Changes to a nanobody against a ChrR-like cupin

The target is a ChrR-like cupin domain-containing protein from Cyanophyceae.

Target sequence: MIYKDIFKQGYDYQALAWSPFREGVEIHKLYGADSGAEAALLKYEVGAKVPRHTHAGFEHIFILEGTQSDQNGTYEAGTLVINSPSTNHDVYSKDGCVVLIIWEKPVVMEN

Starting nanobody, numbered sequentially: QVQLVESGGGLVQPGGSLRLSCAASGFTFSEYLMSWVRQAPGEGFEWVSSISKRGRIYDGDSAKGRFTTSRDDAKNTLYLQMSNLQPEDTGVYYCATGAPTLGIGFLDSWGQGTQVTVSS

Computed backbone of the complex, before any changes:
Amino acid sequence: MIYKDIFKQGYDYQALAWSPFREGVEIHKLYGADSGAEAALLKYEVGAKVPRHTHAGFEHIFILEGTQSDQNGTYEAGTLVINSPSTNHDVYSKDGCVVLIIWEKPVVMEN
Amino acid sequence: QVQLVESGGGLVQPGGSLRLSCAASGFTFSEYLMSWVRQAPGEGFEWVSSISKRGRIYDGDSAKGRFTTSRDDAKNTLYLQMSNLQPEDTGVYYCATGAPTLGIGFLDSWGQGTQVTVSS
């Protein structure tokens, strides 16, 4: 599977097939592995939030468009965020964003 | 306690209709994306449909043209109106918070299910 030019400015992420994931967050799945590893694109609506969750493995977040924030700061397009195992955060996107996300293992949601 | 309780299932002939309900309690229902998911005997789970807090509906392949998802936030209730039911629609229907696009392990909460059987 080849996604040509996906990191280029002006790429049309809206033309991809989007499915629901959480309130205000849509997903375009890339792959899933038997190990539990997953990769996807996530699209956040303006003001969307993901509740606090704990990382069971490494999580890589590549900000492709817009901004995403957590308790450690605000990240603009071109930023790579790496979340180590046993860390947690909640996520917010004031103006919306598109990210490439790679999980070694599924996260554990906190209630 | 988060609780989701499905009802309205039953036995119906091919071409028939059913309306499923899901009564929600223990959380702010109006703030969540809600989903219907089903499981046929001996099969994996299949996403049926989702509805956002603002009423945007996402339909899976099985729902398109036949099933209508709605919500009544005043009653904390999610609905699935099913029409033109066929034997392949037989299964247990669950309501859930979140969507199972990466699998049911990514759902926050889900109910015990209600049985739908389509048979002549």

All structures and binding changes here come from computed predictions for each variant, and none is measured.

Leu33→Pro/Ser50→Ala sharply impairs predicted binding. The binder's Leu33, in CDR1, lies against target Arg22 and Glu23 and hydrogen-bonds to Glu23 through its backbone, while Ser50 in CDR2 rests on target Pro20. The variant has no reliable placement. Proline may disturb that backbone bond, though either change could be responsible.

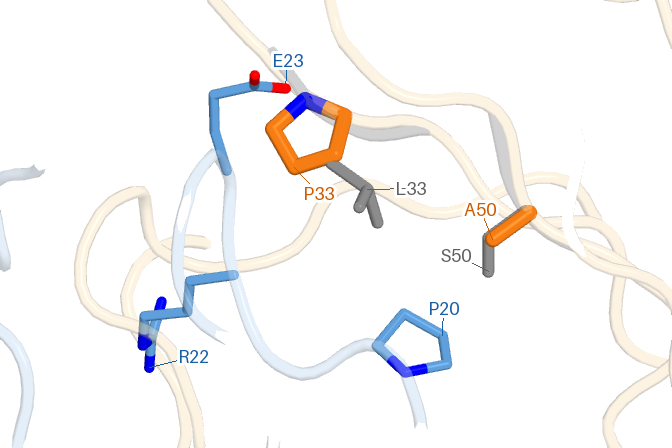
Leu33→Pro/Ser50→Ala overlaid on the earlier pose near target Pro20, Arg22 and Glu23, with old side chains gray, new ones orange and target residues blue. Each close-up shows one of several predicted models, with close polar atoms joined by dashes; a bond that most other predictions lack is treated as absent in the text.

The predicted effect of Glu31→Leu/Arg54→Met is about neutral. Binder residue 31 grazes target Glu23 before and after, and Met54 gives up arginine's faint contact with target Glu45. Both positions look peripheral, and the starting design stays.

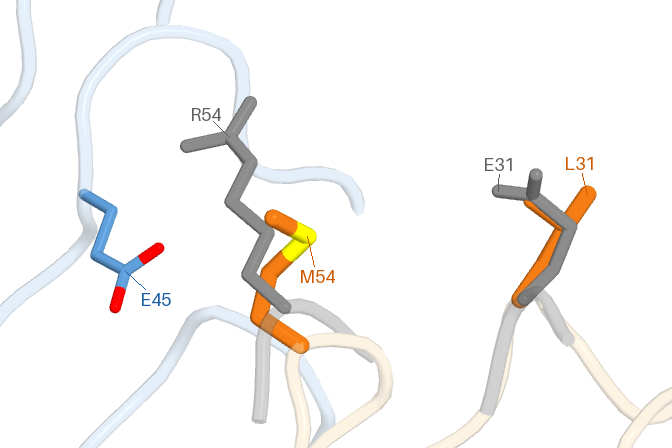
Glu31→Leu/Arg54→Met with target Glu45.

Carrying Ser52→Leu/Leu102→Gly, the binder is expected to attach far less firmly. Ser52 only brushes target Glu23, but Leu102 in CDR3 sits against target Phe21, Ile27, Lys29 and Trp103. Stripping away that hydrophobic side chain plausibly explains why no convincing complex emerges, although added bulk at 52 may contribute.

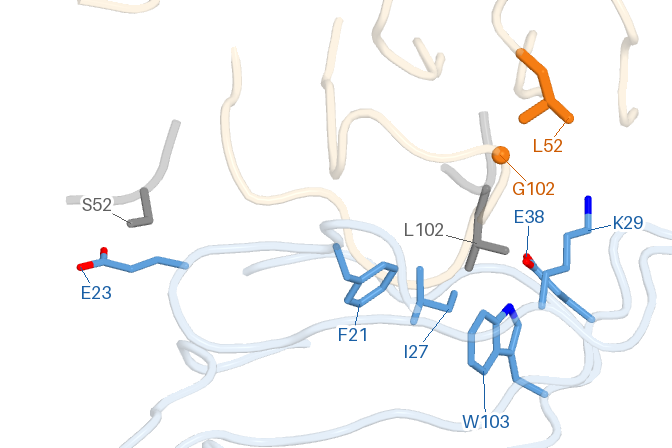
Ser52→Leu/Leu102→Gly with target Phe21, Glu23, Ile27, Lys29 and Trp103.

Ser52→Lys/Thr101→Tyr shifts predicted binding very unfavorably. The binder's Thr101 hydrogen-bonds to the backbone of target Pro20 and touches Ile27, and the variant cannot be placed with confidence. Both steps that enlarge Ser52 have now gone badly, which hints at limited room there.

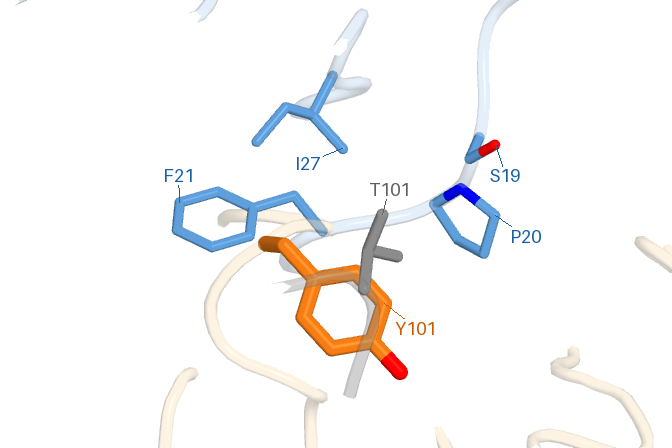
Thr101→Tyr overlaid on the earlier pose near target Ser19, Pro20, Phe21 and Ile27.

Thr101→Asn/Phe106→Asn seems inconsequential for predicted binding and is not kept. Asn101 still touches target Ile27 but drops the bond to Pro20. Binder residue 106 keeps target Phe21 and trades packing on target Pro106 for a hydrogen bond to Glu38, while the binder's Leu102 leaves Phe21. The new polar contact may offset the losses.

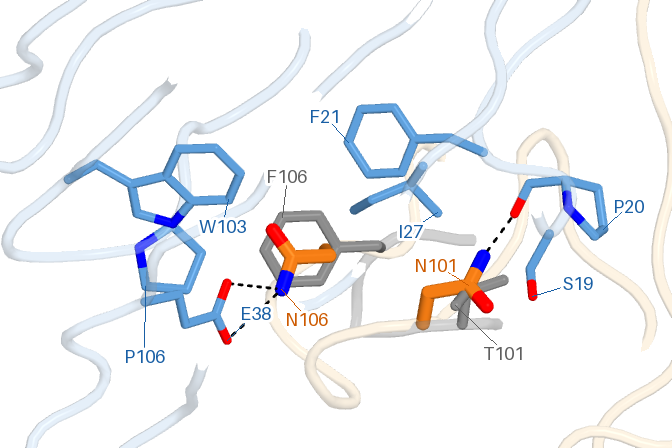
Thr101→Asn/Phe106→Asn with target Pro20, Phe21, Ile27, Glu38 and Pro106.

Introduced into this binder, Gly98→Ala/Thr101→Trp is computed to be roughly neutral and is also set aside. Ala98 only skims target Phe21 and Arg22. Trp101 retains threonine's contacts, reaches target Ser19 and adds a backbone bond to Lys29. However, the binder's Arg56 and Tyr58 lose their polar links to target Glu26, and its Ala99 leaves Pro20. Position 101 can evidently hold a large ring.

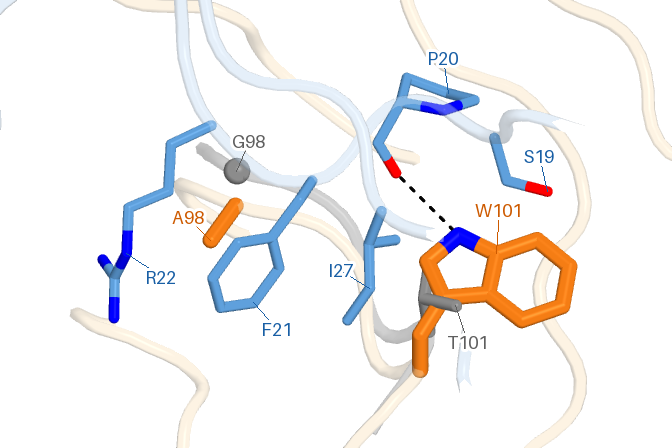
Gly98→Ala/Thr101→Trp with target Ser19, Pro20, Phe21, Arg22 and Ile27.

Leu33→Phe/Tyr58→Phe greatly impairs modelled binding. The binder's Tyr58, in CDR2, covers target Pro20 and hydrogen-bonds to Glu26, a bond phenylalanine's side chain cannot make. A ring at 33 may also crowd target Arg22 and Glu23, but with no dependable pose both ideas remain conjecture.

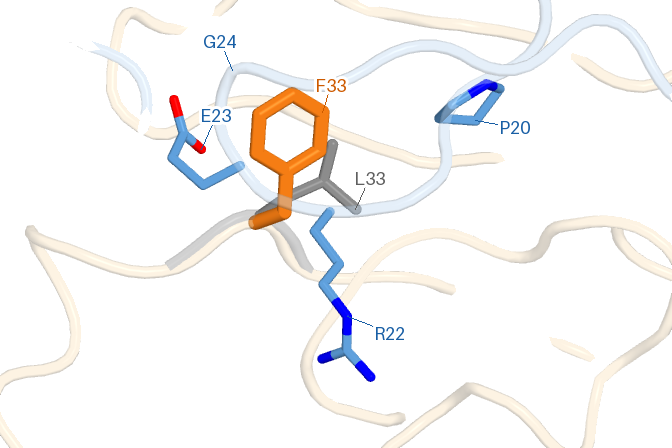
Leu33→Phe overlaid on the earlier pose near target Pro20, Arg22 and Glu23.

The predicted effect of Leu33→Val/Arg56→Gln is a large reduction, with no credible complex. Valine has less reach than leucine toward target Arg22 and Glu23, and uncharged glutamine cannot reproduce the salt bridge from the binder's Arg56 to target Glu26. Either could matter.

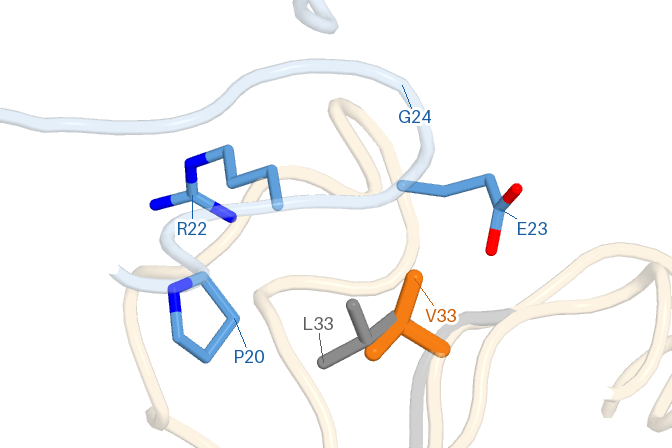
Leu33→Val overlaid on the earlier pose near target Pro20, Arg22 and Glu23.

With Tyr58→Trp/Phe106→Trp, the binder is expected to attach more firmly. Trp58 stays against target Pro20 and Glu26, though without tyrosine's hydrogen bond here. Trp106 keeps target Phe21 and Pro106, extends to Trp103 and Val107, and gains a backbone bond to Arg22. The broader ring probably suits this largely hydrophobic patch, but the credit is shared. This becomes the best design so far.

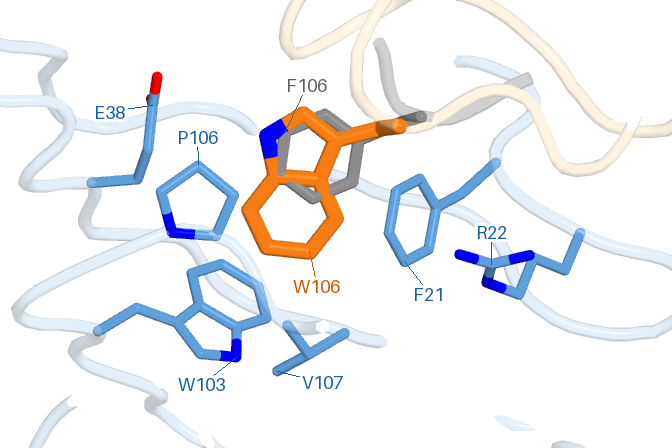
Phe106→Trp with target Phe21, Arg22, Trp103, Pro106 and Val107.

Thr101→Ile/Gly105→His, placed in the best design so far, shifts predicted binding favorably and is carried forward. Ile101 exchanges the bond to target Pro20 for packing on Ser19 as well as Ile27. Where glycine made no lasting contact, His105 hydrogen-bonds to target Glu38 and touches Pro106. The binder's Trp106 leaves target Pro106 and bonds to Glu38, and its Leu33 reaches target Pro20. Both new side chains may help by covering more surface.

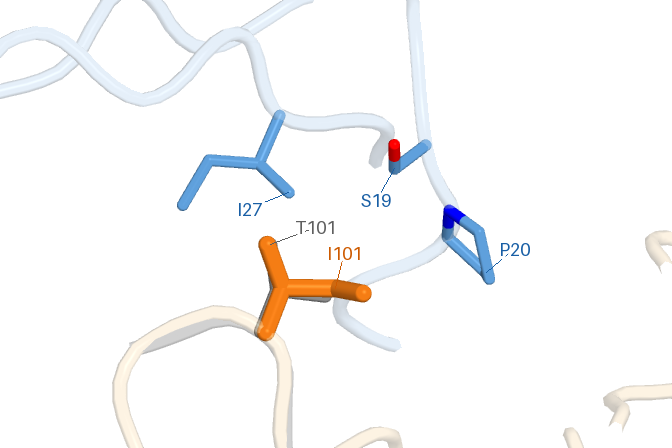
Thr101→Ile with target Ser19, Pro20 and Ile27.

Leu33→Asn/Trp58→Phe appears highly unfavorable to predicted binding, leaving the pose unresolved. Asparagine puts a polar group where leucine meets target Pro20, Arg22 and Glu23, and phenylalanine offers less surface than tryptophan to target Ser19, Pro20 and Glu26. Both could loosen the fit around Pro20.

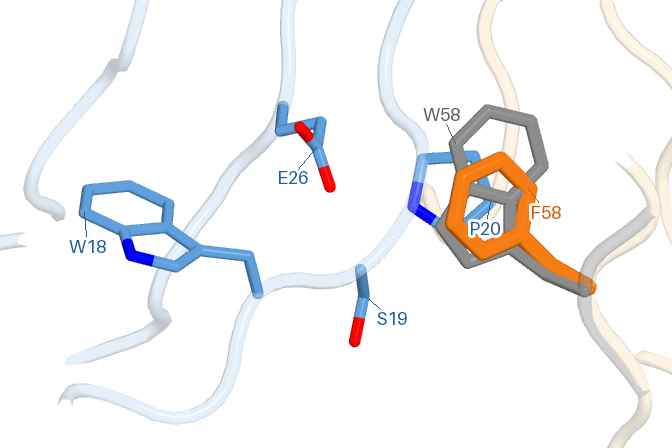
Trp58→Phe overlaid on the earlier pose near target Ser19, Pro20 and Glu26.

Ala99→Pro is a predicted improvement and joins the best design so far. Alanine touched target Pro20 and Phe21 and made a backbone-to-backbone hydrogen bond with Phe21. Proline gives that bond up and nestles against Phe21 and Arg22, while the neighboring binder Pro100 settles onto target Pro20 and Phe21. The binder's Trp106 loses Phe21 and its hydrogen bonds but now leans on target Glu38. This lone change earns the credit, perhaps because consecutive prolines stiffen CDR3 in a complementary shape.

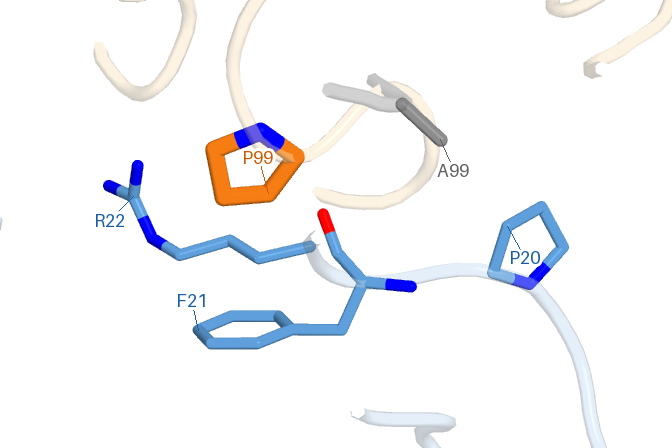
Ala99→Pro with target Pro20, Phe21 and Arg22.

Arg54→Tyr/Arg56→Asp severely weakens predicted binding, and no trustworthy pose remains. Arg54 has no stable partner and tolerated methionine earlier. The likelier cause is Asp56, which replaces the salt bridge to target Glu26 with a like charge.

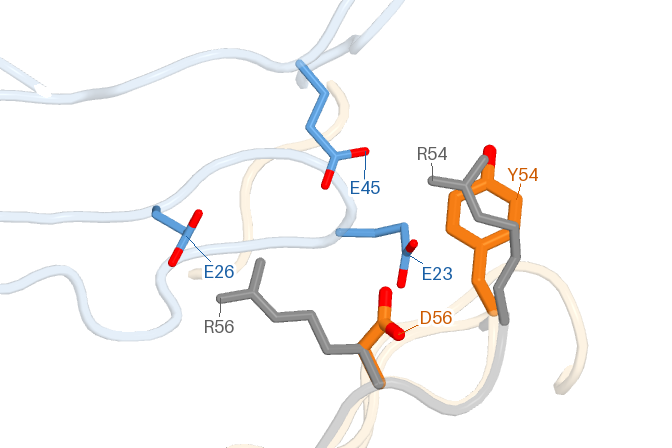
Arg54→Tyr/Arg56→Asp overlaid on the earlier pose near target Glu23, Glu26 and Glu45.

The computed effect of Pro100→Gln/Asp108→Arg is a steep reduction. The binder's Pro100 rests on target Pro20 and Phe21, and its Asp108 pairs with target Arg22 and touches Met109. Glutamine may relax the loop and arginine would be expected to repel Arg22, but the complex is too uncertain to tell.

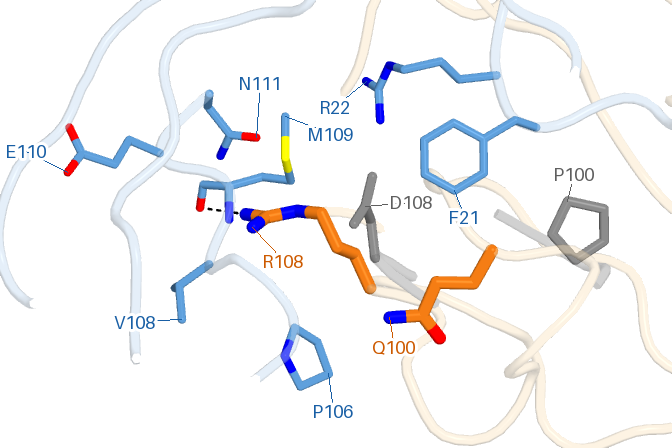
Pro100→Gln/Asp108→Arg with target Phe21, Arg22 and Met109.

Carrying Ile101→Pro/Trp106→Phe, the binder is predicted to attach less firmly. Residue 101 loses target Ser19 and Ile27, and residue 106 loses target Glu38, Trp103 and Pro106. The pose moves, drawing the binder's Leu102 off target Phe21 and Lys29 and bringing its Ile104 to Gly36 and Glu38. Since Phe106 served in the starting design, a third consecutive proline may be distorting CDR3.

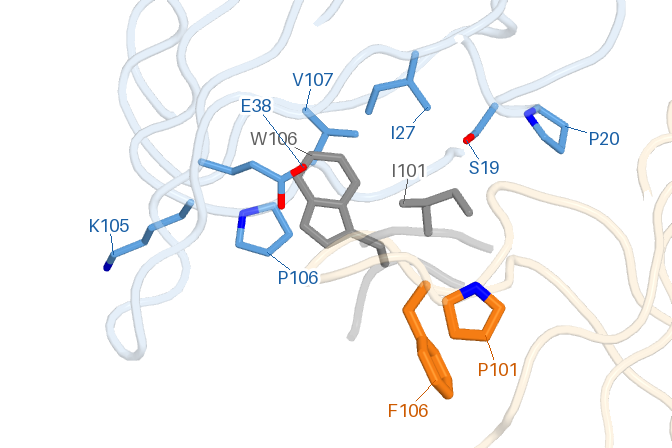
Ile101→Pro/Trp106→Phe with target Ser19, Ile27, Glu38 and Pro106.

Arg56→Tyr/Leu102→Asn shifts modelled binding strongly for the worse, with no reliable placement. It removes the charge that pairs with target Glu26 and makes polar the side chain lying against target Phe21, Ile27 and Lys29. Earlier steps point to both positions as sensitive.

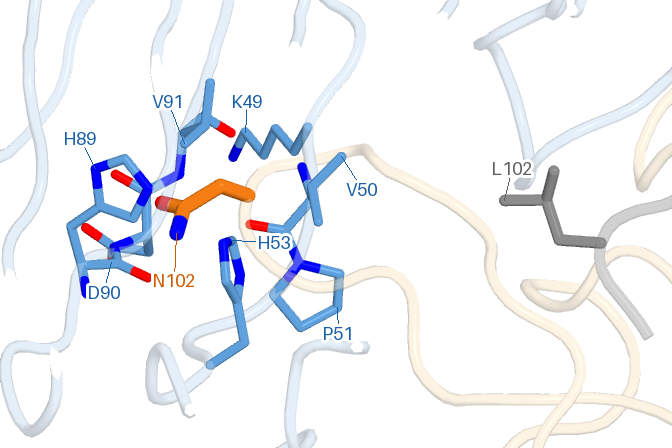
Leu102→Asn overlaid on the earlier pose, with target Lys49, Val50, Pro51, His53 and His89.

Trp106→Val seems very unfavorable to predicted binding, and on its own leaves the pose in doubt. Short, branched valine presumably cannot span target Glu38, Trp103 and Pro106 as tryptophan does. Size is not the whole story, since asparagine, which bonded to Glu38, was tolerated in an earlier background.

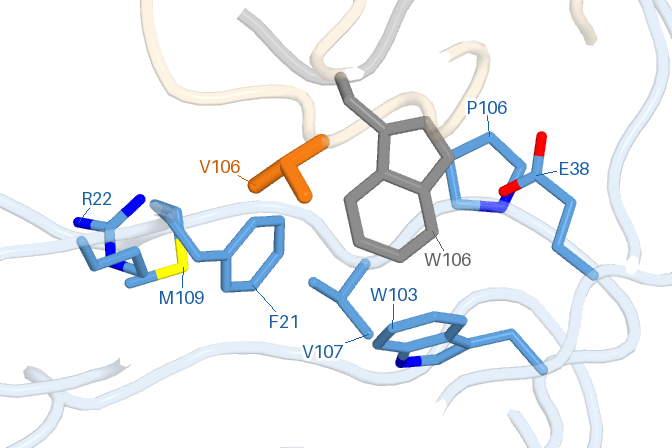
Trp106→Val with target Glu38, Trp103 and Pro106.

Introduced into this binder, Leu33→Asn/Trp58→Ile is a major predicted setback, and the nanobody docks differently. Asn33 loses leucine's contacts with target Pro20, Arg22 and Glu23. Ile58 meets target Asp34 and Ser35, whereas tryptophan lay on Pro20 and hydrogen-bonded to Glu26. The binder's Trp47 and Ser50 also leave Pro20, and its Lys53 loses the backbone bond to Glu23. Together, residues 33 and 58 appear to hold the original orientation.

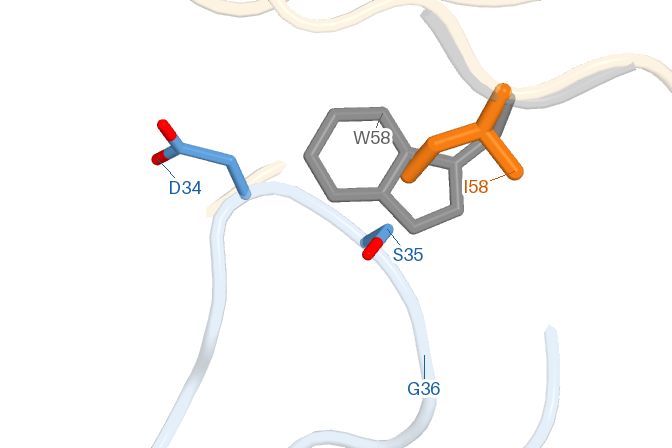
Trp58→Ile, with the old binder overlaid on the new pose, near target Asp34, Ser35 and Gly36.

Ile104→Pro/His105→Arg improves predicted binding and is kept. Neither side chain at 104 holds a contact with the target. His105 had come to only graze target Pro106, whereas Arg105 lies against it, and the binder's Trp58 regains target Ser19. Yet Arg105 also sits near the like-charged target Lys105, so the contacts explain the gain poorly. Proline may help by shaping the loop.

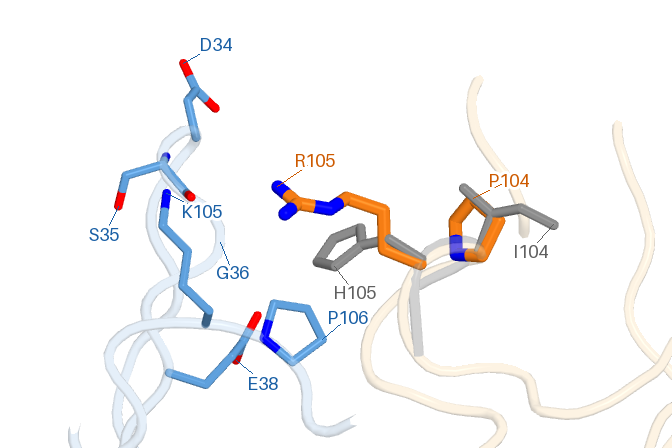
Ile104→Pro/His105→Arg with target Glu38, Lys105 and Pro106.

The best design overall carries Tyr58→Trp/Ala99→Pro/Thr101→Ile/Ile104→Pro/Gly105→Arg/Phe106→Trp. It is predicted to bind far better than the start, with a confidently modelled interface.

Final sequence: QVQLVESGGGLVQPGGSLRLSCAASGFTFSEYLMSWVRQAPGEGFEWVSSISKRGRIWDGDSAKGRFTTSRDDAKNTLYLQMSNLQPEDTGVYYCATGPPILGPRWLDSWGQGTQVTVSS

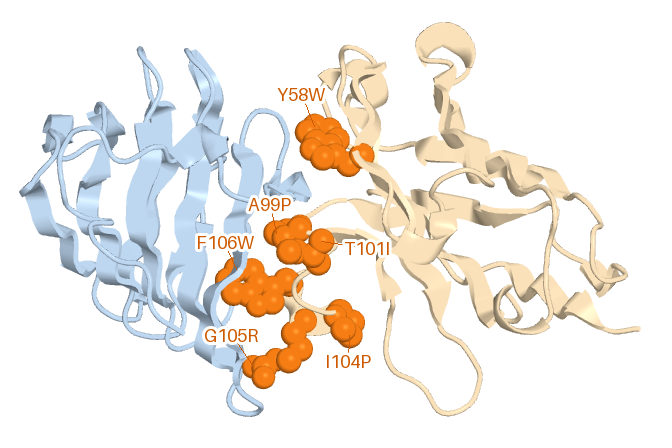
The whole final complex, with the target pale blue, the binder pale orange and side chains that differ from the start as orange spheres.

The predictions favor a binder that wraps the target's Ser19 to Glu23 stretch in mostly hydrophobic side chains. Binder Leu33, Trp47, Ser50 and Trp58 gather around target Pro20, with Trp58 also hydrogen-bonding to Glu26, and the backbones of Leu33 and Lys53 bond to Glu23. In CDR3, Pro99 and Pro100 fit against target Phe21, the aliphatic Ile101 and Leu102 cover Ile27, and the broad ring of Trp106 spans target Glu38, Trp103 and Pro106, with Arg105 alongside. Two charge pairs flank this packing: a positive residue at binder 56 for target Glu26, and a negative one at 108 for target Arg22.

The predictions argue against replacing Leu33, enlarging Ser52, making 102 tiny or polar, losing the hydrogen-bonding aromatic at 58, disrupting either charge pair, or placing proline at 101 or valine at 106. Only the preferences for Pro99 over alanine and Trp106 over valine rest on single changes, and the others are inferred from pairs.